Side-chain replacements in an antibody Fv modelled against a PqqD family protein

The target was a PqqD family protein from Gemmatimonadales, and the sequence used may represent a single domain. The modelled site spanned a group of strands and the neighbouring helices, where hydrophobic side chains lay among acidic ones. All structures and binding effects described here were computed rather than measured, and may be mistaken.

Target sequence: MNSDASLPVANPSVIFRELPEGGVIFSTVDEVYFGLNEVGARVWTLLPPVSRTFGEVVAALRAAYPDVDAEVIRTDVAELLAELERHGLLIGAGVPAAASAAREPQPR

Starting Fv: VH: QVQLVESGGGVVQPGRSLRLSCASSGFTFSRYNMHWVRQPPGKGLEWVAFIDYFRGKTYYSDSVKGRFTISRDNSKNTVYLQMNSLRAEDTALYYCARDDSKGLGISGLDYWGQGTLVTVSS VL: EIVLTQSPSSLSASVQDRVTITCRASQVIYMLLAWFQQKPGKAPKLLIYAASNLQSGVPSRFRGSGSGTDFTLTISSLQPEDFATYYCQQTLQKTSTFGGGTKVDIK

Predicted starting complex, target first:
């Protein structure tokens, strides 16, 4: 993914909860949970409107993890975004946000 | 195909040291977290140690902290367990296991080796 | 430390029985729990990750459910190859822990 690529946005039907060592995402439509590690949770918090482009997310992670190889960071972010999109947790910029309303997840 | 092969087990006296190795193939080793898990004969599974691929951070169970060291060599696709000050209660079959927890919480030890036996006895 | 308590420690069952095994965590772990099967002399095999996701190649008769502190592994119709010991593992903390195991024996 090139650094100027526009980021997909969080699906408004999902709810994110930050954890001490990562995060969880609840899909209110599918009623399932997804887990994120520490880096994945940070990427989630950087999604639009915080960052607009792939390069902006990578730059933020390079600043947070200066001891990590930039290529490792770029590859991990690209793979994570692809997996999140494949599971319907992200939507493209052209999808109206008003079409779905996210709710706070209820613990089970 | 993914393979993990442990080696370095044997019979040793208390207080001595052993170094276990886990050679891997069939996957991009540098992109995976690795664990050691042990099983005393006739008993359950006990998690021992973890090393992440991202920053190389290490974590240990309280039972081995200060005595065992996990490390990795990405150029050799190998994870190690240096076991010092061995005790009788360290006697177990030692497994290495791969953890694919990068990205979406596919957090599971999806591939295991066959294990290497460590016996600590006088 | 997060303690996982499995119940029962052992059970006897017949082929085609429905088997239910439970795992209770000492604190909330959300859905960050995995299930493993281990046959004698073999390494453990991952069955379920993230409480309810079936690992590739695992038969659909295995089902994981639960979140928070209470989790269940269900085998809907026990087969001869399912006689084994089952372990749960919490994956919330990097200092991970396993349950004590549940042995499923032929009746």
């Amino acid at each position: 993914m090139n650094s100027d690529a526009s980021l997909p946005v969080a699906n408004p039907s999902v709810i994110f909860r930050e954890l001490p060592e990562g995060g969880v995402i609840f899909s209110t439509v599918d009623e399932v949970y997804f887990g994120l590690n520490e880096v994945g949770a940070r990427v989630w918090t950087l999604l639009p409107p915080v960052s607009r482009t792939f390069g902006e997310v990578v730059a933020a992670l390079r600043a947070a993890y200066p001891d990590v190889d930039a290529e490792v960071i770029r590859t991990d972010v690209a793979e994570l975004l692809a997996e999140l999109e494949r599971h319907g947790l992200l939507i493209g910029a052209g999808v109206p946000a008003a079409a779905s309303a996210a709710r706070e997840p209820q613990p089970r | 195909q993914v393979q993990l092969v442990e080696s370095g087990g044997g019979v040793v006296q208390p207080g001595r040291s052993l170094r276990l190795s886990c050679a891997s193939s069939g996957f991009t080793f540098s992109r995976y977290n690795m664990h050691w898990v042990r099983q005393p004969p006739g008993k359950g599974l006990e998690w021992v140690a973890f090393i992440d691929y991202f920053r190389g951070k290490t974590y240990y169970s309280d039972s081995v902290k200060g005595r065992f060291t996990i490390s990795r060599d990405n150029s050799k696709n190998t994870v190690y367990l240096q076991m010092n000050s061995l005790r009788a209660e360290d006697t177990a079959l030692y497994y290495c296991a791969r953890d694919d927890s990068k990205g979406l919480g596919i957090s599971g030890l999806d591939y295991w080796g066959q294990g290497t036996l460590v016996t600590v006895s006088s | 430390e997060i303690v996982l308590t499995q119940s029962p420690s052992s059970l006897s069952a017949s082929v085609q029985d429905r088997v239910t095994i439970t795992c209770r965590a000492s604190q909330v772990i959300y859905m960050l729990l995995a299930w493993f099967q281990q046959k004698p002399g073999k390494a453990p095999k991952l069955l379920i990750y993230a409480a309810s996701n079936l690992q590739s190649g695992v038969p659909s008769r295995f089902r994981g459910s639960g979140s928070g502190t209470d989790f269940t592994l269900t085998i809907s119709s026990l087969q001869p190859e399912d006689f084994a010991t089952y372990y749960c593992q919490q994956t919330l903390q990097k200092t991970s822990t396993f349950g004590g195991g549940t042995k499923v024996d032929i009746k």

Residues are numbered sequentially along each chain. H: and L: mark the binder's heavy and light chains, and residues without a prefix belong to the target. In the starting model, CDR-H1 and CDR-H2 addressed the helices, CDR-H3 reached Phe34, Asn37 and the helix bearing Leu84, and the light chain covered the strands and the loop around Glu21. Each design was made from the best design so far and compared with it.

L:Met31→Gln + L:Lys94→Gln was predicted to strengthen binding. In CDR-L1, methionine had rested against Val24, Tyr33 and Phe34, whereas glutamine lay against Val32 and Tyr33 and hydrogen-bonded to the Tyr33 backbone. An amide suits a strand with exposed backbone groups. In CDR-L3, L:Gln94 kept the lysine's packing and backbone hydrogen bond with Glu21. H:Gly103 also gained a backbone hydrogen bond with Asn37, and L:Leu32 met Gly35. This comparison could not apportion the gain, and both replacements were carried forward.

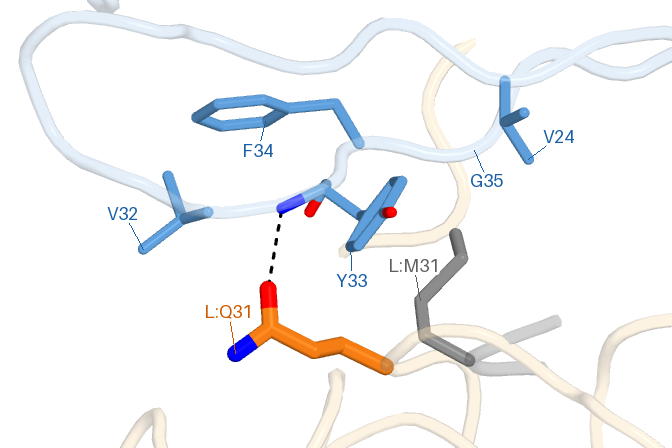
L:Met31→Gln beside Val24, Val32, Tyr33 and Phe34, with the old side chain gray, the new one orange and target residues blue. Each close-up shows one of several predicted models, with close polar atoms joined by dashes; a bond that most other predictions lack is treated as absent in the text.

The L:Leu92→Tyr variant was expected to bind far less avidly than the best design so far. This CDR-L3 leucine had only grazed Leu19 and Glu21. Tyrosine packed against Leu19, but H:Gly105 lost its backbone hydrogen bond with Gly35 and CDR-H2 lost packing on Val68 and Asp76. The larger ring may have shifted the whole Fv.

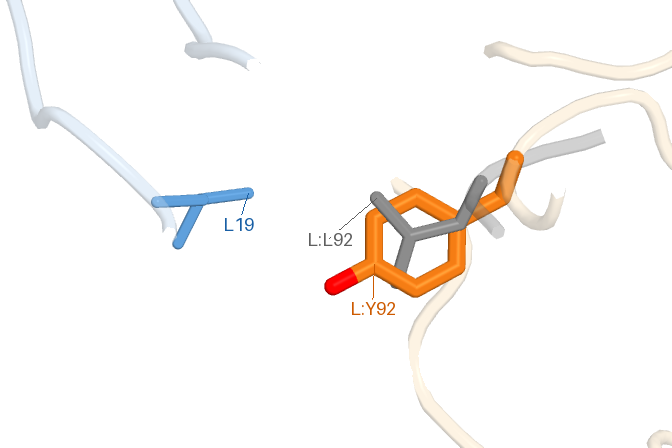
L:Leu92→Tyr beside Leu19.

With H:Phe54→Glu + H:Lys57→Tyr, predicted engagement faded sharply. In CDR-H2, the phenylalanine had occupied a hydrophobic patch formed by Val39, Tyr65, Val68 and Ile73, while the lysine had scarcely reached Glu38. The variant could not be placed reliably, so its contacts were unknown. A carboxylate would be poorly suited to that patch, although the two effects were not separated.

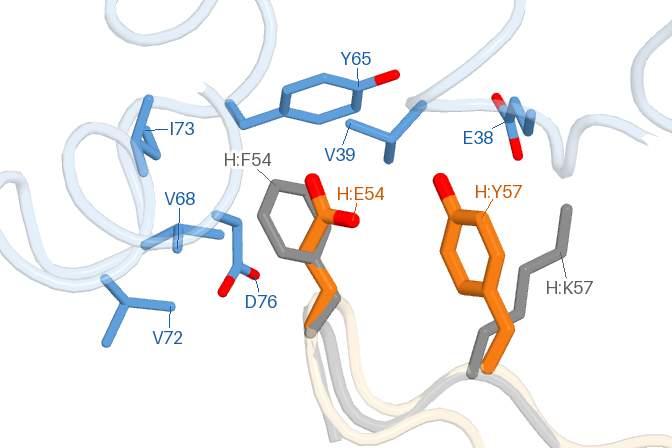
H:Phe54→Glu + H:Lys57→Tyr laid onto the earlier design's pose, with Glu38, Val39, Tyr65, Val68 and Ile73.

L:Tyr30→Phe was expected to weaken binding. Both rings packed against Val24 and Tyr33 from CDR-L1, so the contacts did not explain the result. The tyrosine hydroxyl, the only chemical difference, evidently mattered to the prediction.

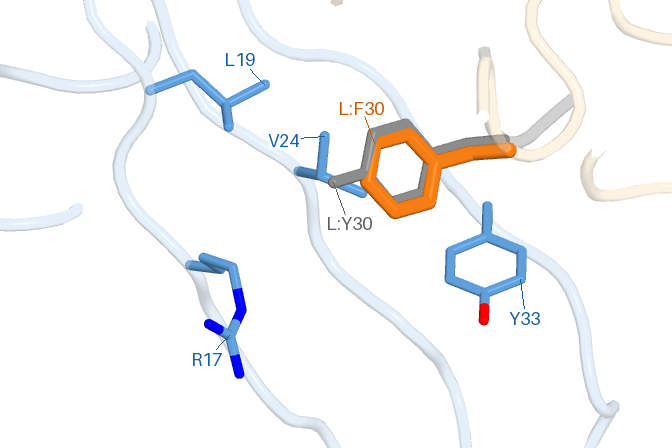
L:Tyr30→Phe with Arg17, Leu19, Val24 and Tyr33.

The H:Ser101→Leu variant was predicted to bind much less tightly. The serine had made a backbone hydrogen bond to Asn37, whereas leucine made no lasting contact, and the bond between H:Gly103 and Asn37 also disappeared. Since these were main-chain interactions, the bulkier residue probably changed the shape of CDR-H3.

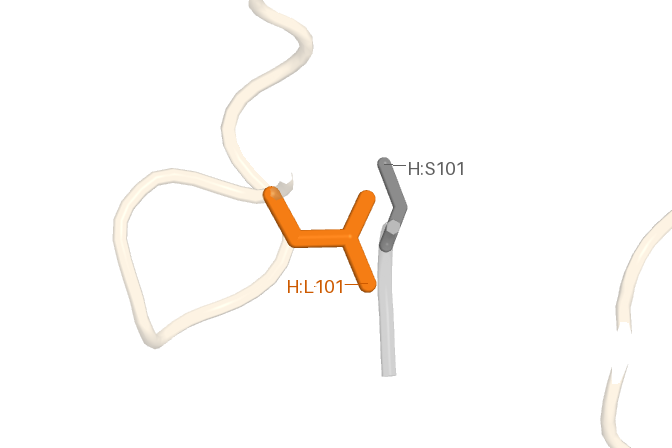
H:Ser101→Leu, with no target residue near enough to be drawn.

After H:Tyr53→Phe, modelled engagement fell steeply. The CDR-H2 ring still lay against Asp76 but could no longer hydrogen-bond to it, and L:Gln94 lost its packing on Glu21. Removing the hydroxyl probably left the carboxylate beside a nonpolar ring without that donor to satisfy it.

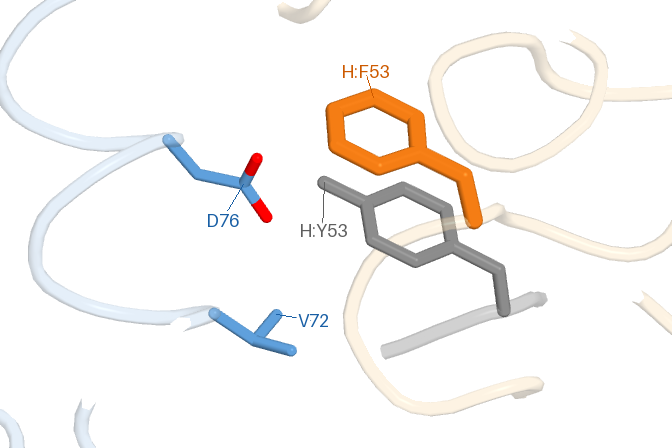
H:Tyr53→Phe beside Val72 and Asp76.

L:Leu32→Gln was predicted to improve binding. The CDR-L1 leucine had packed against Gly35, which glutamine only brushed, while H:Leu104 gained contact with His87. The local contacts offered no clear explanation, though a small adjustment in how CDR-H3 sat was possible. The replacement was retained.

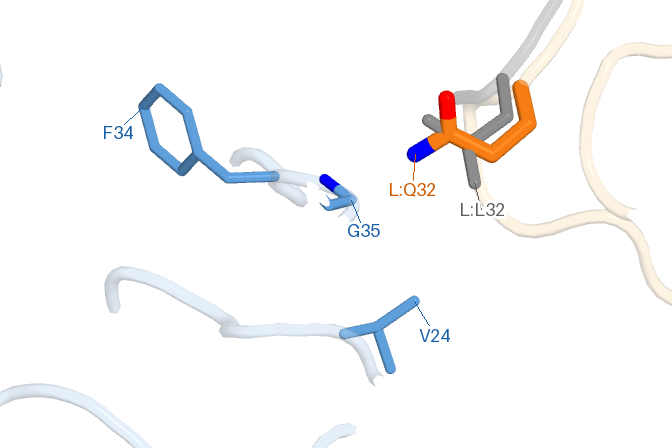
L:Leu32→Gln with Val24, Phe34 and Gly35.

The L:Gln31→Met variant, which restored the starting residue, was expected to bind far less avidly. Methionine packed against Tyr33 and Phe34 but gave up the hydrogen bond to the Tyr33 backbone. Hydrogen bonds from L:Tyr30 to Arg17 and from L:Gln94 to Glu21 were lost too. This reversal isolated L:Gln31 as a contributor and suggested that its amide helped hold the light chain in place.

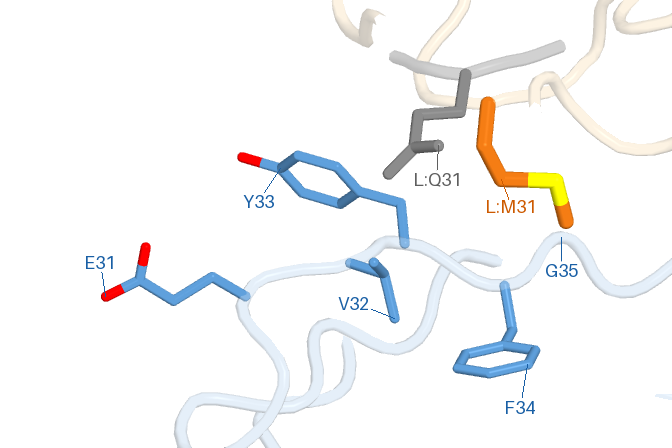
L:Gln31→Met beside Val32, Tyr33 and Phe34.

With H:Phe54→Leu, predicted engagement dropped markedly. Leucine kept Val39, Tyr65 and Val68 but did not reach Ile73, and H:Leu104 lost Phe34 and His87, although it gained Leu80. Hydrophobicity alone seemed insufficient, and the patch probably required the size and flat face of the ring.

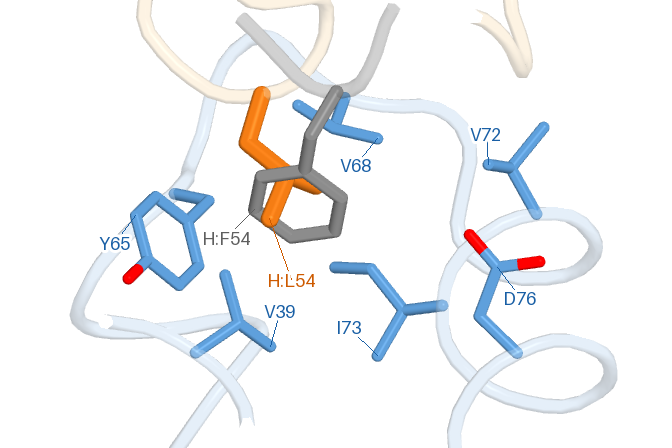
H:Phe54→Leu among Val39, Tyr65, Val68 and Ile73.

L:Gln31→Phe was expected to weaken binding greatly. The ring spread over Tyr33, Phe34 and Gly35, but the hydrogen bond to the Tyr33 backbone was lost, as was that between L:Gln94 and Glu21. As with methionine, nonpolar packing apparently could not substitute for the amide.

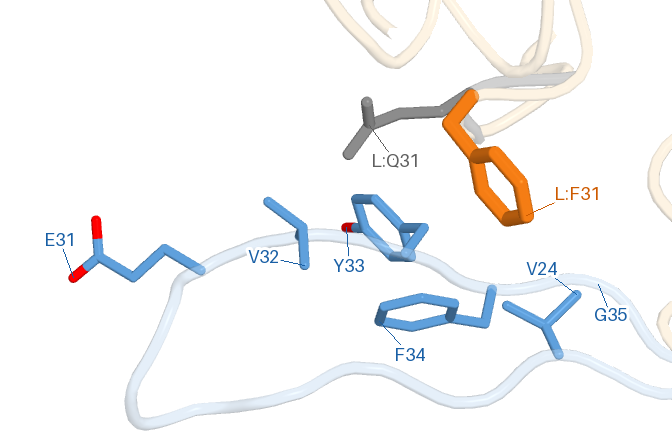
L:Gln31→Phe beside Tyr33, Phe34 and Gly35.

The H:Gly105→Leu variant was predicted to bind more avidly than the best design so far. The glycine had made only marginal contact with Gly35. Leucine formed a backbone-to-backbone hydrogen bond with it and packed along Gly35, Leu36 and Asn37. Covering this strand, and perhaps stiffening CDR-H3, seemed to outweigh the loss of the contacts between H:Leu104 and His87 and between L:Tyr30 and Arg17. The replacement was carried forward.

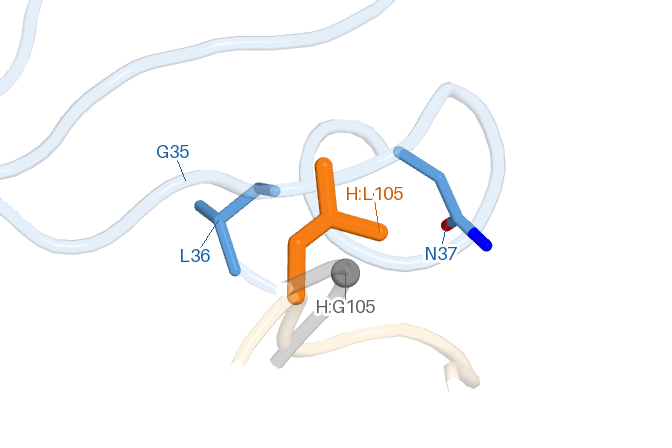
H:Gly105→Leu along Gly35, Leu36 and Asn37.

With H:Leu104→Gly + H:Ser107→Tyr, modelled engagement declined. The leucine's packing against Phe34, Glu83 and Leu84 gave way to a backbone hydrogen bond with Asn37. Tyrosine bonded to Glu83 and His87, where serine had made no stable contact. However, H:Lys102, H:Gly103 and H:Leu105 lost their backbone bonds to Asn37 or Gly35, suggesting that CDR-H3 had rearranged. The pair did not reveal which replacement was responsible.

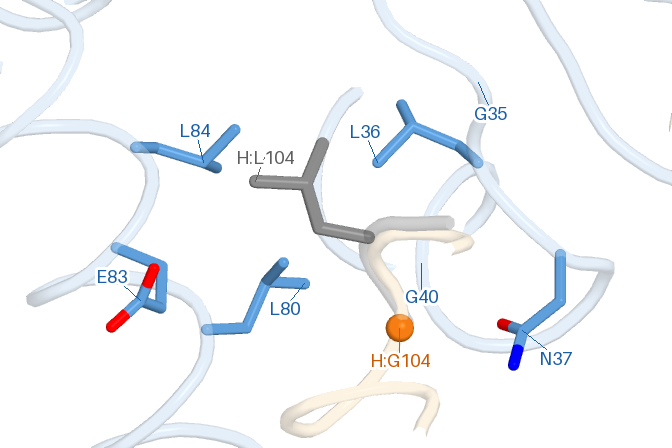
H:Leu104→Gly with Gly35, Asn37, Leu80, Glu83 and Leu84.

H:Tyr53→Phe + L:Tyr30→Arg was predicted to weaken binding severely. The tyrosines had engaged Asp76 and the surface formed by Leu19, Val24 and Tyr33, respectively, and no dependable pose emerged without them. H:Tyr53→Phe had already been very costly alone, so the arginine's share was uncertain.

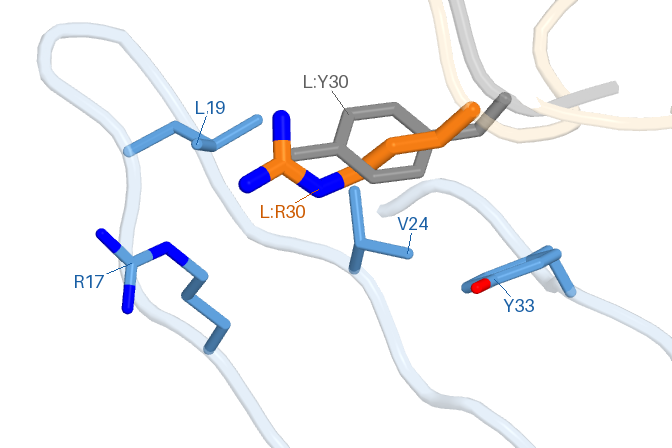
L:Tyr30→Arg with Arg17, Leu19, Val24 and Tyr33.

The H:Arg31→Thr + H:Leu105→Ser variant was expected to bind less tightly. In CDR-H1, the arginine's salt bridges with Asp76 and Glu79 vanished, and threonine made no steady contribution to the interface. Serine kept the Gly35 contacts and bonded to the Asn37 backbone, but no longer packed against Leu36 or Asn37. Either loss could have accounted for the decline.

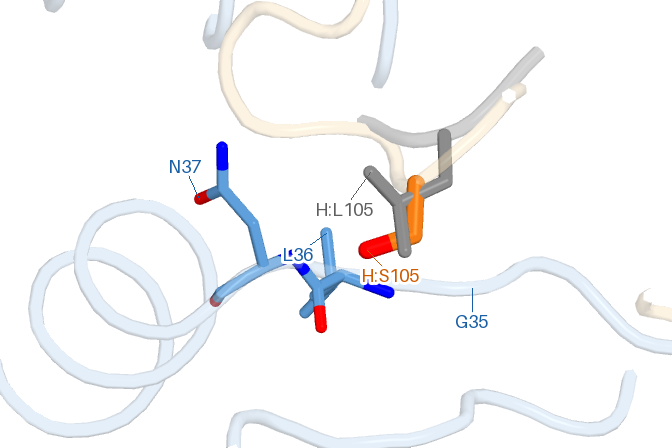
H:Leu105→Ser along Gly35, Leu36 and Asn37.

After H:Arg31→Ser + L:Tyr30→Asp, predicted engagement faded strongly. The salt bridges were again lost, and aspartate kept only Tyr33 of the tyrosine's packing partners. Hydrogen bonds from H:Lys102, L:Gln31 and L:Gln94 also disappeared. A short, charged side chain was probably a poor cover for Leu19 and Val24, but its effect was not separated from the loss of arginine.

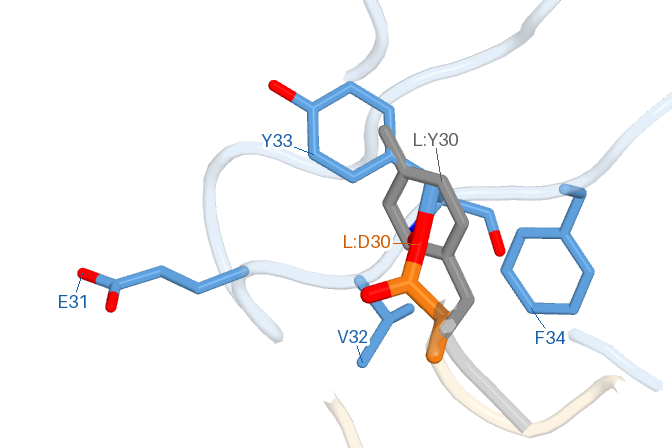
L:Tyr30→Asp near Val32, Tyr33 and Phe34, with the old binder laid onto the new pose.

H:Ser107→Tyr alone was expected to leave binding about unchanged, and was not adopted. Tyrosine reached Glu83 with a hydrogen bond that serine had lacked, while H:Lys102 lost its backbone bond to Asn37, perhaps offsetting the gain. This pointed to H:Leu104→Gly as the likelier cause of the earlier pair's decline.

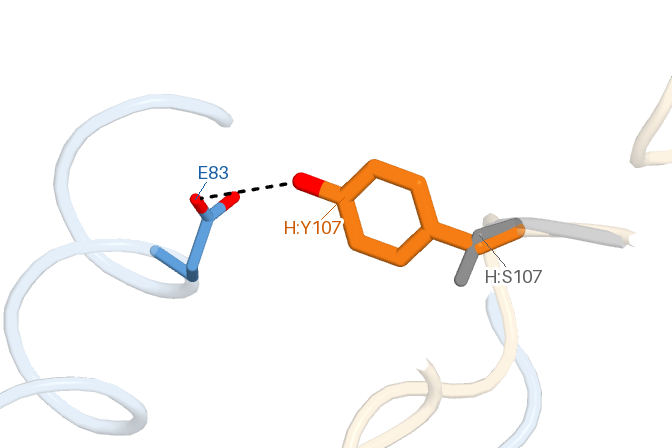
H:Ser107→Tyr beside Glu83.

The best design overall carried L:Met31→Gln + L:Leu32→Gln + L:Lys94→Gln + H:Gly105→Leu. It was predicted to bind far better than the starting Fv, and its interface was modelled with confidence.

Final Fv: VH: QVQLVESGGGVVQPGRSLRLSCASSGFTFSRYNMHWVRQPPGKGLEWVAFIDYFRGKTYYSDSVKGRFTISRDNSKNTVYLQMNSLRAEDTALYYCARDDSKGLLISGLDYWGQGTLVTVSS VL: EIVLTQSPSSLSASVQDRVTITCRASQVIYQQLAWFQQKPGKAPKLLIYAASNLQSGVPSRFRGSGSGTDFTLTISSLQPEDFATYYCQQTLQQTSTFGGGTKVDIK

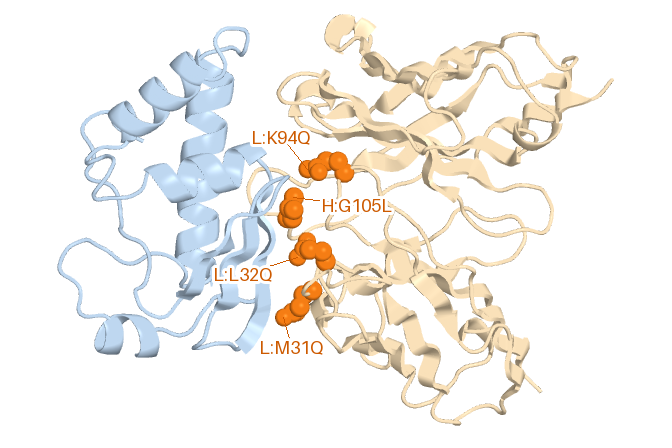
The final complex, with the target pale blue, the binder pale orange and side chains that differ from the start as orange spheres.

On the target's helices, the predictions favored an aromatic ring at H:54 for the patch around Val39 and Ile73, and a tyrosine hydroxyl at H:53 for Asp76. They were also consistent with a long, basic side chain at H:31 for Asp76 and Glu79, although that position was never changed alone. In CDR-H3 they favored a small residue at H:101, leucine at H:105 and probably also at H:104, and intact backbone hydrogen bonds to Gly35 and Asn37. On the strands they favored tyrosine at L:30, an amide at L:31 for the Tyr33 backbone and, for less clear reasons, glutamine at L:32. They argued against added bulk at L:92 or H:101, a smaller or charged residue at H:54, and trading the hydrogen bonds of H:53 or L:31 for nonpolar contact.